Client: What is the starting design, and how does it sit on its target?

Consultant: It is a nanobody against a RICIN domain-containing protein from Nocardiopsis. Nothing here has been made or assayed, so structures and outcomes alike are computed.

Client: These are the sequences, each numbered sequentially rather than by an antibody scheme.

Target: MPPLIPDGVYLISCAGADLSIDLSGGGTRPATPLIGRGPHRGDNQKWEVRNVDGVNGVNEFRLRSVLGAVYVGIGFGRRQPLEAAVQPLPMPWSIEPAGPDLFRIRNPFADQSLSLAGDTEGSRLNLPPWEDGALQKWVFEPA

Starting nanobody: EVQLVESGGGLVQAGGSLRLSCVASGITLSGNLLAWYRQPPGNERDWVATILRRFTEYADSVKGRFTVSRDNAKNTLYLQMNSLEPEDTATYYCWDHRSRIWGQGTLVTVSS

Structure prediction before any mutation:
């Protein structure tokens, strides 16, 4: 069965706000936070989405920054909801339909869905439980 | 109490091999996203290898030389390190993604 999202480079934008997943300052150090920022299509908003070989499902993907060998992942803190951050560890994410051309991006190990913490420029990405919220739904636009 | 305890580090000559172990207690490692990291002297902690079920991945600097594995019956994560180089000198840590804890680390020193 073909993957839900073809391998490629994407701008990943929130359904509930005019914000895209952004690696602030273009920094690739481990645990650099991910934020929402107005789409400008710079390289710090471009993510190589690739289906993961040898994992349980056809809809598991790694999301690699085009800036370097860092991936959408989770920061090292334990305070809930966990914050999203880039990490060199190529974490797989479950990507599931969440409406017409809308997707949920979920930690395959827990009820933790990639979400904006707010709808304003610079809002952090975090991993609260799934609530079917507009700030938890994403559009993958080929870049 | 949840703990990860690394062992197996030591002094080894370049070209040699070591096998590191990370024993978990208070949690079950089966099915978890597990990783090895290392921290070279005076440097930041770098990712080395990841294992999840059948999925494994390695940093470019260790591909072909290091192998990550686990033994679910012993609740233990392993790192087999072959063809060691002086650049592999570091304190090695295991990481469990679910519990989000680090071990205390085990020092590997590779002499030329």
């Amino acid at each position: 069965m073909p993957p839900l999202i073809p391998d490629g480079v994407y701008l990943i934008s929130c359904a509930g706000a005019d914000l895209s997943i952004d690696l602030s300052g273009g920094g690739t150090r481990p645990a650099t936070p991910l934020i929402g920022r107005g789409p400008h299509r710079g390289d710090n908003q471009k993510w190589e989405v690739r289906n993961v070989d040898g994992v349980n499902g056809v809809n598991e993907f790694r999301l690699r920054s085009v800036l370097g060998a860092v991936y959408v992942g989770i920061g090292f803190g334990r305070r809930q909801p966990l914050e999203a951050a880039v990490q060199p560890l190529p974490m797989p994410w479950s990507i599931e339909p969440a409406g017409p051309d809308l997707f949920r991006i979920r930690n395959p190990f827990a009820d933790q869905s990639l979400s904006l913490a707010g709808d304003t420029e610079g809002s952090r990405l975090n991993l609260p439980p799934w609530e079917d919220g507009a700030l938890q739904k994403w559009v993958f636009e080929p870049a | 109490e949840v703990q990860l305890v690394e062992s197996g580090g030591g002094l080894v000559q370049a070209g040699g091999s070591l096998r590191l172990s990370c024993v978990a207690s208070g949690i079950t490692l089966s099915g978890n996203l597990l990783a090895w990291y290392r921290q070279p002297p005076g440097n930041e902690r770098d990712w080395v290898a990841t294992i999840l079920r059948r999925f494994t991945e390695y940093a470019d600097s260790v591909k072909g030389r290091f192998t990550v594995s686990r033994d679910n019956a012993k609740n233990t994560l392993y790192l087999q390190m072959n063809s060691l180089e002086p650049e592999d000198t570091a304190t090695y840590y295991c990481w469990d993604h679910r519990s989000r804890i680090w071990g205390q680390g085990t020092l590997v020193t590779v002499s030329s």

Consultant: The nanobody's Leu33, Trp47, Leu52 and His97 cover a largely nonpolar target surface that includes Pro88 through Pro92 and Phe109. Its framework Glu44 forms a salt bridge with target Arg29, and its Trp102 meets target Phe76.

Client: Glu57, in the nanobody's CDR2, rests against target Pro90. Does p.Glu57Ile strengthen or weaken the complex?

Consultant: It is predicted to weaken it greatly. The variant has no reliable placement on the target. With target Arg62 nearby, this spot may favor an acid over a hydrocarbon.

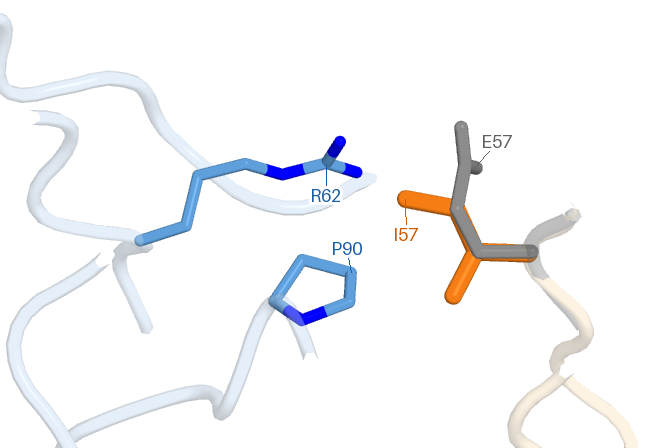
The p.Glu57Ile variant overlaid on the parent's pose near target Arg62 and Pro90, with the old side chain gray, the new one orange and target residues blue. Only one of the repeated predictions is pictured each time, with dashes for its possible hydrogen bonds; the description keeps to bonds found in a majority of the models.

Client: Arg100, in CDR3, hydrogen-bonds to the backbone of target Gly75 and touches target Leu82. Is the p.Arg100Gln variant a weaker or stronger partner?

Consultant: Weaker, the modelling suggests, and its binding position is uncertain. Glutamine may still take up room beside that target loop without reproducing arginine's hydrogen bond.

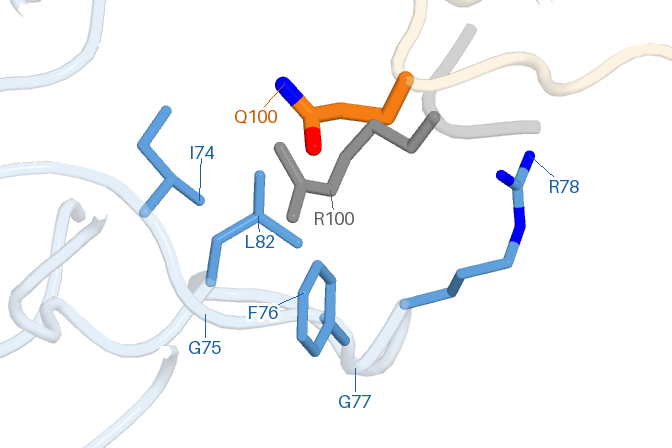
The p.Arg100Gln edit beside target Ile74 through Arg78 and Leu82.

Client: Leu33, in CDR1, lies against target Leu89, Met91 and Phe109. Assume p.Leu33Thr were introduced. Is binding predicted to drop?

Consultant: Yes, it is predicted to drop sharply, with no dependable pose. Threonine is shorter and more polar, so it probably cannot span those three greasy side chains.

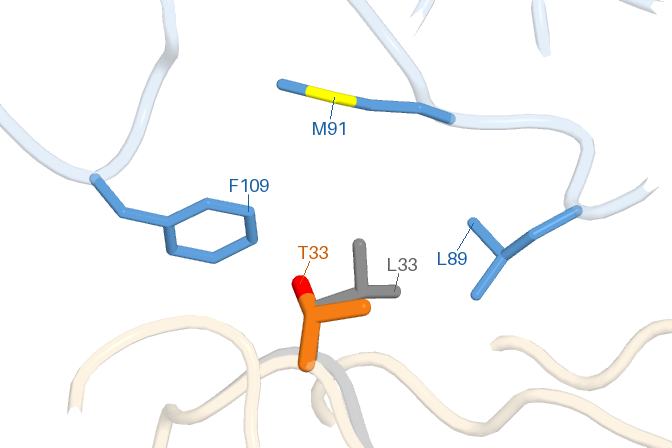
The p.Leu33Thr variant overlaid on the parent's pose near target Leu89, Met91 and Phe109.

Client: His97, in CDR3, contacts target Ile74, Met91 and Phe109. How does p.His97Leu change affinity?

Consultant: The prediction is that it raises it, so this becomes the parent sequence. Leucine keeps Met91 and Phe109 but leaves Ile74. Nanobody Trp95 picks up target Leu89, while nanobody Leu33 loses target Met91. A hydrocarbon plausibly suits this nonpolar patch better than histidine's polar ring.

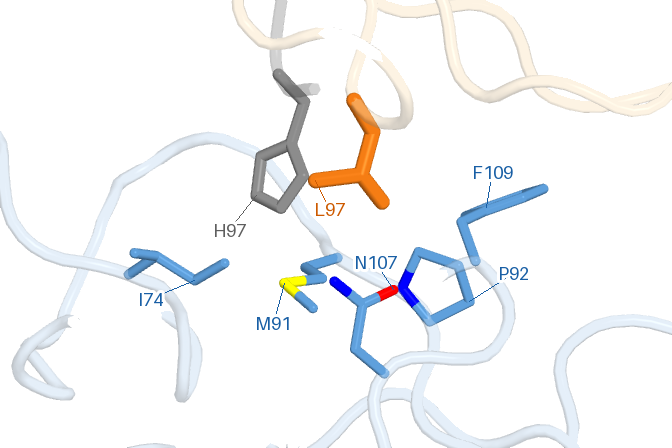
The p.His97Leu edit among target Ile74, Met91, Pro92, Asn107 and Phe109.

Client: Gly31, in CDR1, only grazes target Phe109. Should the p.Gly31Pro variant be considered a downgrade from the parent sequence?

Consultant: Yes, a predicted downgrade. Proline grazes Phe109 too, so the contacts don't explain it. Its ring may restrict the backbone shape that CDR1 needs.

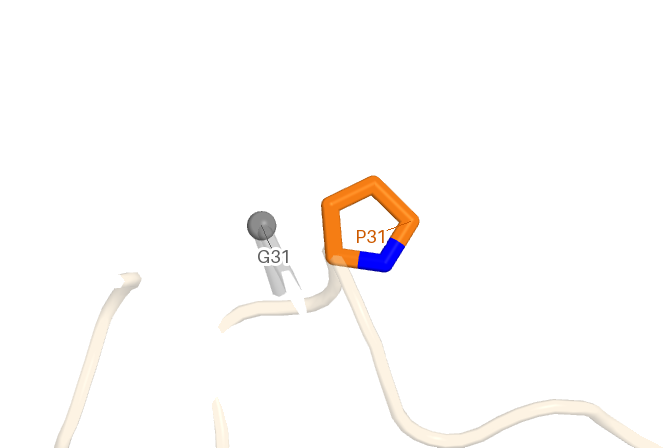
The p.Gly31Pro edit, with no target residue near enough to draw.

Client: In the current parent sequence, Leu52 of CDR2 just brushes target Pro92. Does p.Leu52Ile strengthen or weaken the complex?

Consultant: It strengthens the modelled complex and is carried forward. Isoleucine settles properly against Pro92, although nanobody Tyr37 and Trp95 lose contact with target Leu89. Branching closer to the backbone may present a better surface to the proline ring.

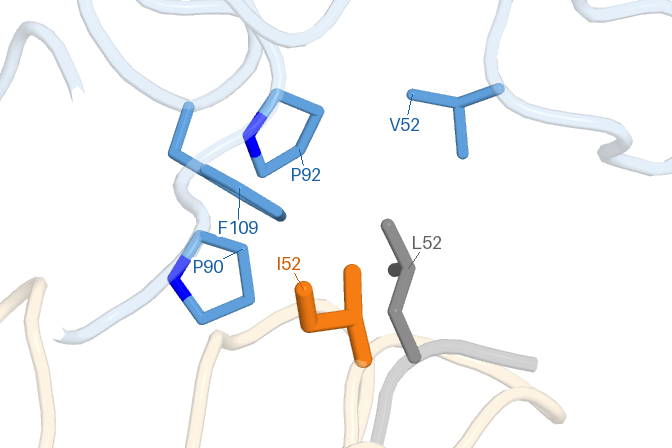
The p.Leu52Ile edit near target Val52, Pro90, Pro92 and Phe109.

Client: Ala35, in CDR1, makes slight contact with target Leu89. Is the p.Ala35Tyr variant a weaker or stronger partner?

Consultant: Far weaker, by prediction, and no convincing pose emerges. There is probably too little room for an aromatic ring between the nanobody's body and Leu89.

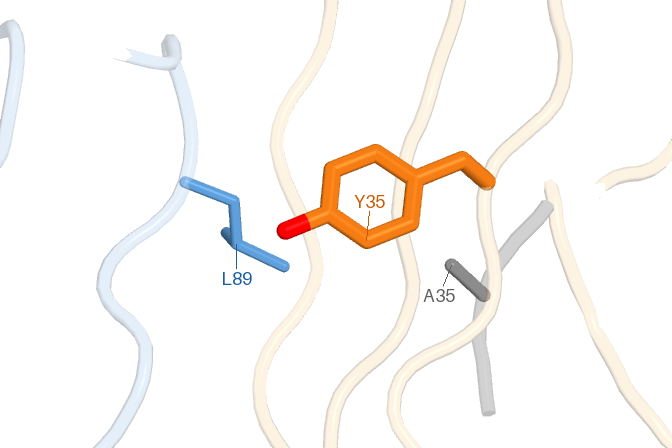
The p.Ala35Tyr edit beside target Leu89.

Client: Nanobody Gly31 still skims target Phe109. Assume p.Gly31Pro were introduced now that Ile52 is in place. Is binding predicted to drop?

Consultant: Yes, it is predicted to drop here too. Proline holds no lasting target contact. Nanobody Asn32 and Ile101 gain target Phe109 and Arg78 respectively, but nanobody Leu33 loses Phe109 and Leu97 loses target Met91. A stiffened CDR1 may be displacing its neighbors from the nonpolar patch.

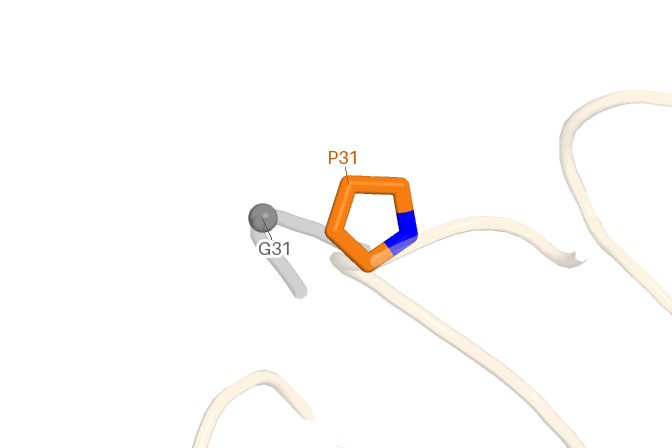
The p.Gly31Pro edit in the Ile52 background, with no target residue near enough to draw.

Client: Nanobody Arg100 now hydrogen-bonds to the backbone of target Gly75 and Gly77 and touches target Leu82. How does p.Arg100Gly change affinity?

Consultant: It raises predicted affinity, giving a new parent sequence. Glycine only skims target Gly77, Arg78 and Leu82. However, nanobody Tyr37 gains a hydrogen bond to target Gln87, and nanobody Trp95 gains target Ile74 and Gly75. In exchange, nanobody Leu33 loses target Leu89, and Leu97 loses target Met91 and Phe109. Removing the side chain may let the interface reseat in a way glutamine does not allow, though that edit belongs to a different parent.

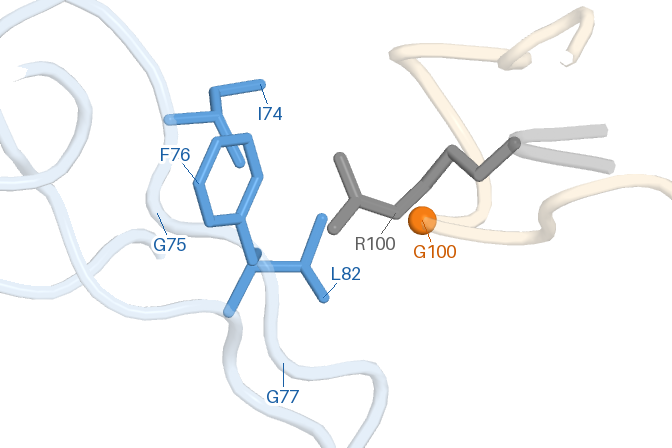
The p.Arg100Gly edit beside target Ile74 through Gly77 and Leu82.

Client: Ile101, in CDR3, leans on target Arg78. Should the p.Ile101Thr variant be considered a downgrade?

Consultant: No, it is computed to be essentially a lateral move, and the parent sequence stays. Threonine makes only faint contact with Arg78, which suggests that this contact contributes little.

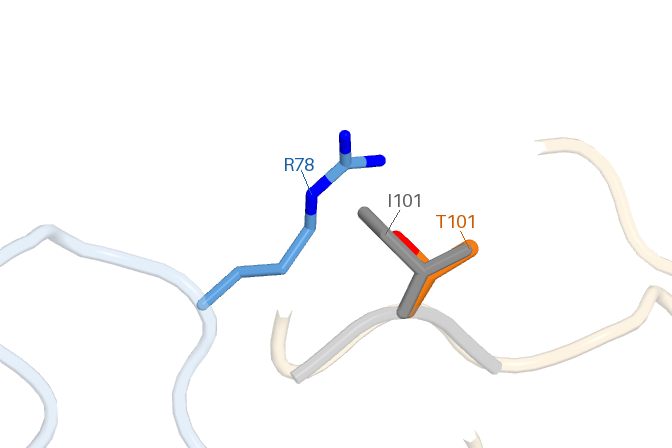
The p.Ile101Thr edit beside target Arg78.

Client: Ser99, in CDR3, uses its backbone to hydrogen-bond with target Gln80. Does p.Ser99Arg strengthen or weaken the complex?

Consultant: It weakens it in the prediction. The hydrogen bond goes, and arginine merely brushes target Gln80 and Leu82. Nanobody Ile101 loses target Arg78, while nanobody Arg53 gains target Asn56. The long, positive side chain may push CDR3 away from a target loop that already carries arginines.

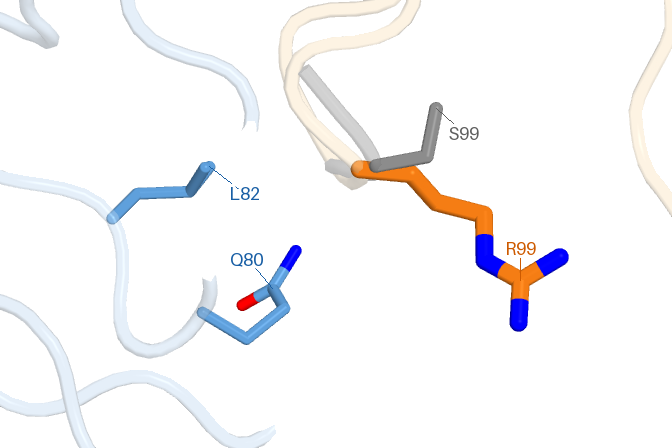
The p.Ser99Arg edit near target Gln80 and Leu82.

Client: Nanobody Glu57 now forms a salt bridge with target Arg62 as well as touching target Pro90. Is the p.Glu57Trp variant a weaker or stronger partner?

Consultant: Much weaker, the predictions say. Tryptophan lies against both residues but cannot form the salt bridge. Since isoleucine also fares badly, the negative charge is probably what matters.

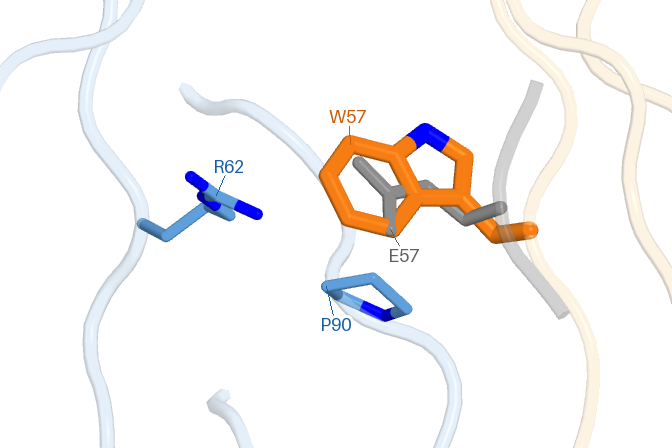
The p.Glu57Trp edit near target Arg62 and Pro90.

Client: Assume p.Gly31Ser were introduced, where the nanobody's glycine has its glancing contact with target Phe109. Is binding predicted to drop?

Consultant: No, it is predicted to stay level, so glycine remains. Serine touches Phe109 just as lightly. The position apparently does not require glycine's unusual flexibility.

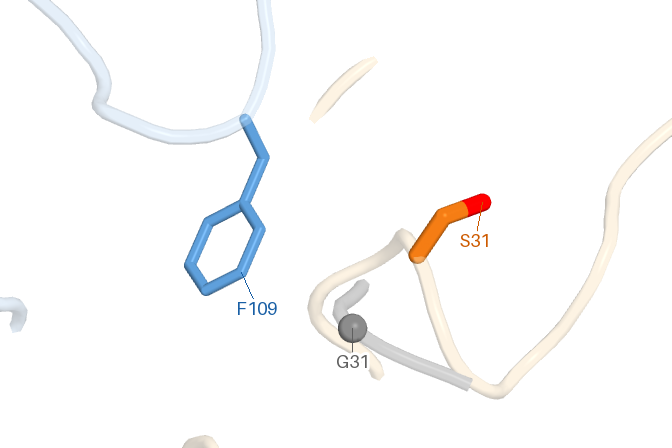
The p.Gly31Ser edit near target Phe109.

Client: Trp95, at the base of CDR3, contacts target Ile74, Gly75, Phe76 and Gln87. How does p.Trp95Thr change affinity?

Consultant: It lowers predicted affinity severely. Threonine keeps no consistent hold on the target. Nanobody Tyr37 loses its hydrogen bond to Gln87 and Ile101 loses target Arg78, although nanobody Arg98 gains target Phe109. The broad indole ring likely anchors this side of the interface, filling space that threonine cannot.

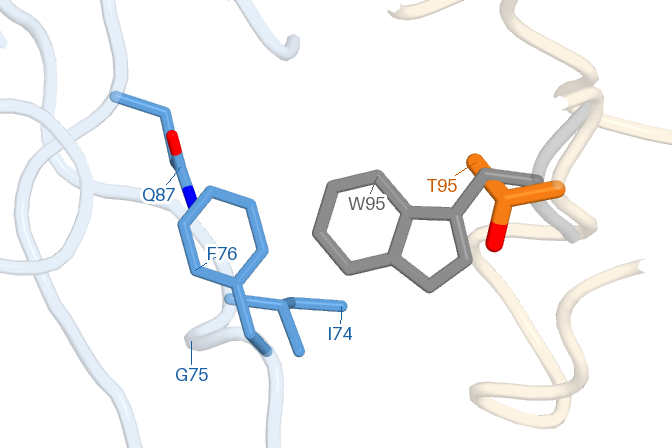
The p.Trp95Thr edit among target Ile74, Gly75, Phe76 and Gln87.

Client: What about p.Gly31Tyr, again at the nanobody glycine that skims target Phe109? Should that variant count as a downgrade?

Consultant: No, it is about level in the predictions, and the parent sequence is unchanged. Even tyrosine only grazes Phe109. With both small and large side chains tolerated, proline's penalty probably comes from its backbone constraint.

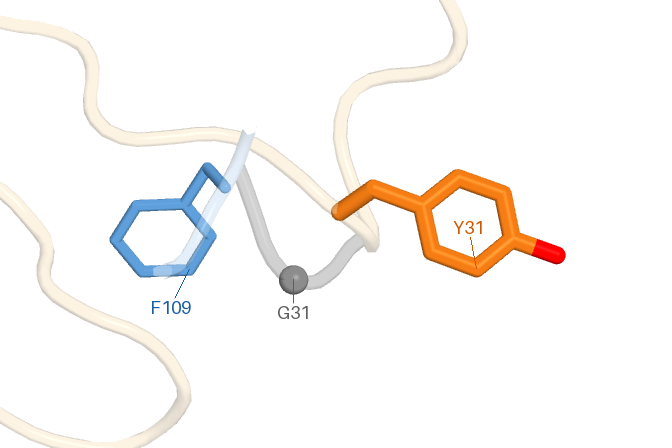
The p.Gly31Tyr edit near target Phe109.

Client: Nanobody Ile52 now sits against target Pro92 and Phe109. Does p.Ile52Val strengthen or weaken the complex?

Consultant: Neither, as modelled, so isoleucine stays. Valine keeps Pro92 and gives up Phe109. Both residues branch at the first side-chain carbon, unlike leucine, so that shape against Pro92 may matter more than length.

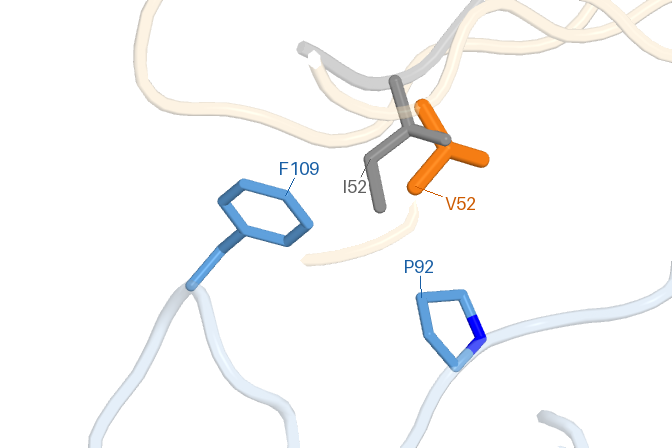
The p.Ile52Val edit near target Pro92 and Phe109.

Client: Nanobody Leu33 now touches target Met91 and Phe109. Is the p.Leu33Gly variant a weaker or stronger partner?

Consultant: It is expected to be weaker. Glycine retains only a trace of contact with Phe109. Nanobody Trp95 shifts from target Gly75, Phe76 and Gln87 toward Leu89. Nanobody Arg98 gains target Phe109, and the backbone of nanobody Trp102 hydrogen-bonds to target Arg78. As with threonine, losing leucine's nonpolar bulk probably leaves the patch underfilled.

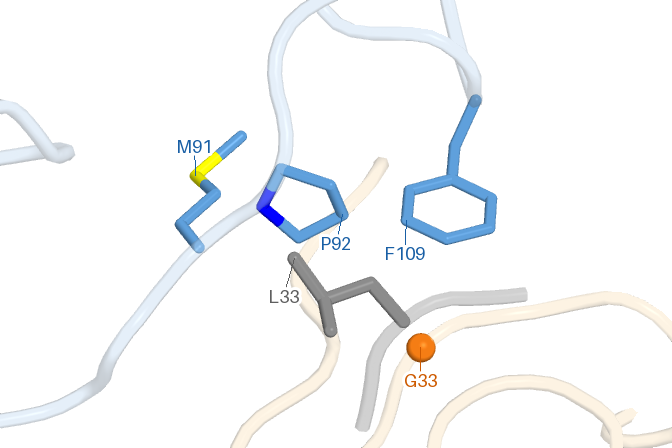
The p.Leu33Gly edit near target Met91, Pro92 and Phe109.

Client: Which design comes out best overall?

Consultant: The one carrying p.His97Leu, p.Leu52Ile and p.Arg100Gly. It is predicted to be far better than the start, and its interface is modelled with confidence.

Final nanobody: EVQLVESGGGLVQAGGSLRLSCVASGITLSGNLLAWYRQPPGNERDWVATIIRRFTEYADSVKGRFTVSRDNAKNTLYLQMNSLEPEDTATYYCWDLRSGIWGQGTLVTVSS

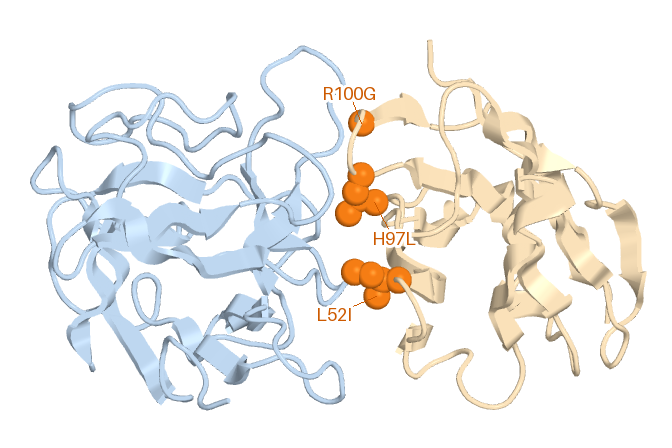
The whole final complex, with the target pale blue, the nanobody pale orange and the side chains that differ from the start as orange spheres.

Client: So what does this target want from a binder?

Consultant: The predictions favor nonpolar cover for the target's Leu89 through Pro92 and Phe109. On the nanobody, that means leucine at 33, isoleucine or valine at 52, and leucine at 97, which ends up against target Leu89. They also favor tryptophan at 95 against target Ile74 through Phe76, and glutamate at 57 facing target Arg62. In CDR3, serine at 99 and glycine at 100 appear to let the loop fit the target.

Other nanobody residues contribute contacts but are never varied, so their importance is less certain. Trp47 covers target Pro88 through Pro90, Tyr37 hydrogen-bonds to target Gln87, and Trp102 meets target Phe76. Glu44 and Arg53 form salt bridges with target Arg29 and Glu60 respectively.

Nanobody position 31 tolerates serine or tyrosine, and 101 tolerates threonine. The predictions argue against proline at 31, a bulky ring at 35, shrinking 33 or 95, replacing the acid at 57 with a hydrophobic residue, arginine at 99 and glutamine at 100.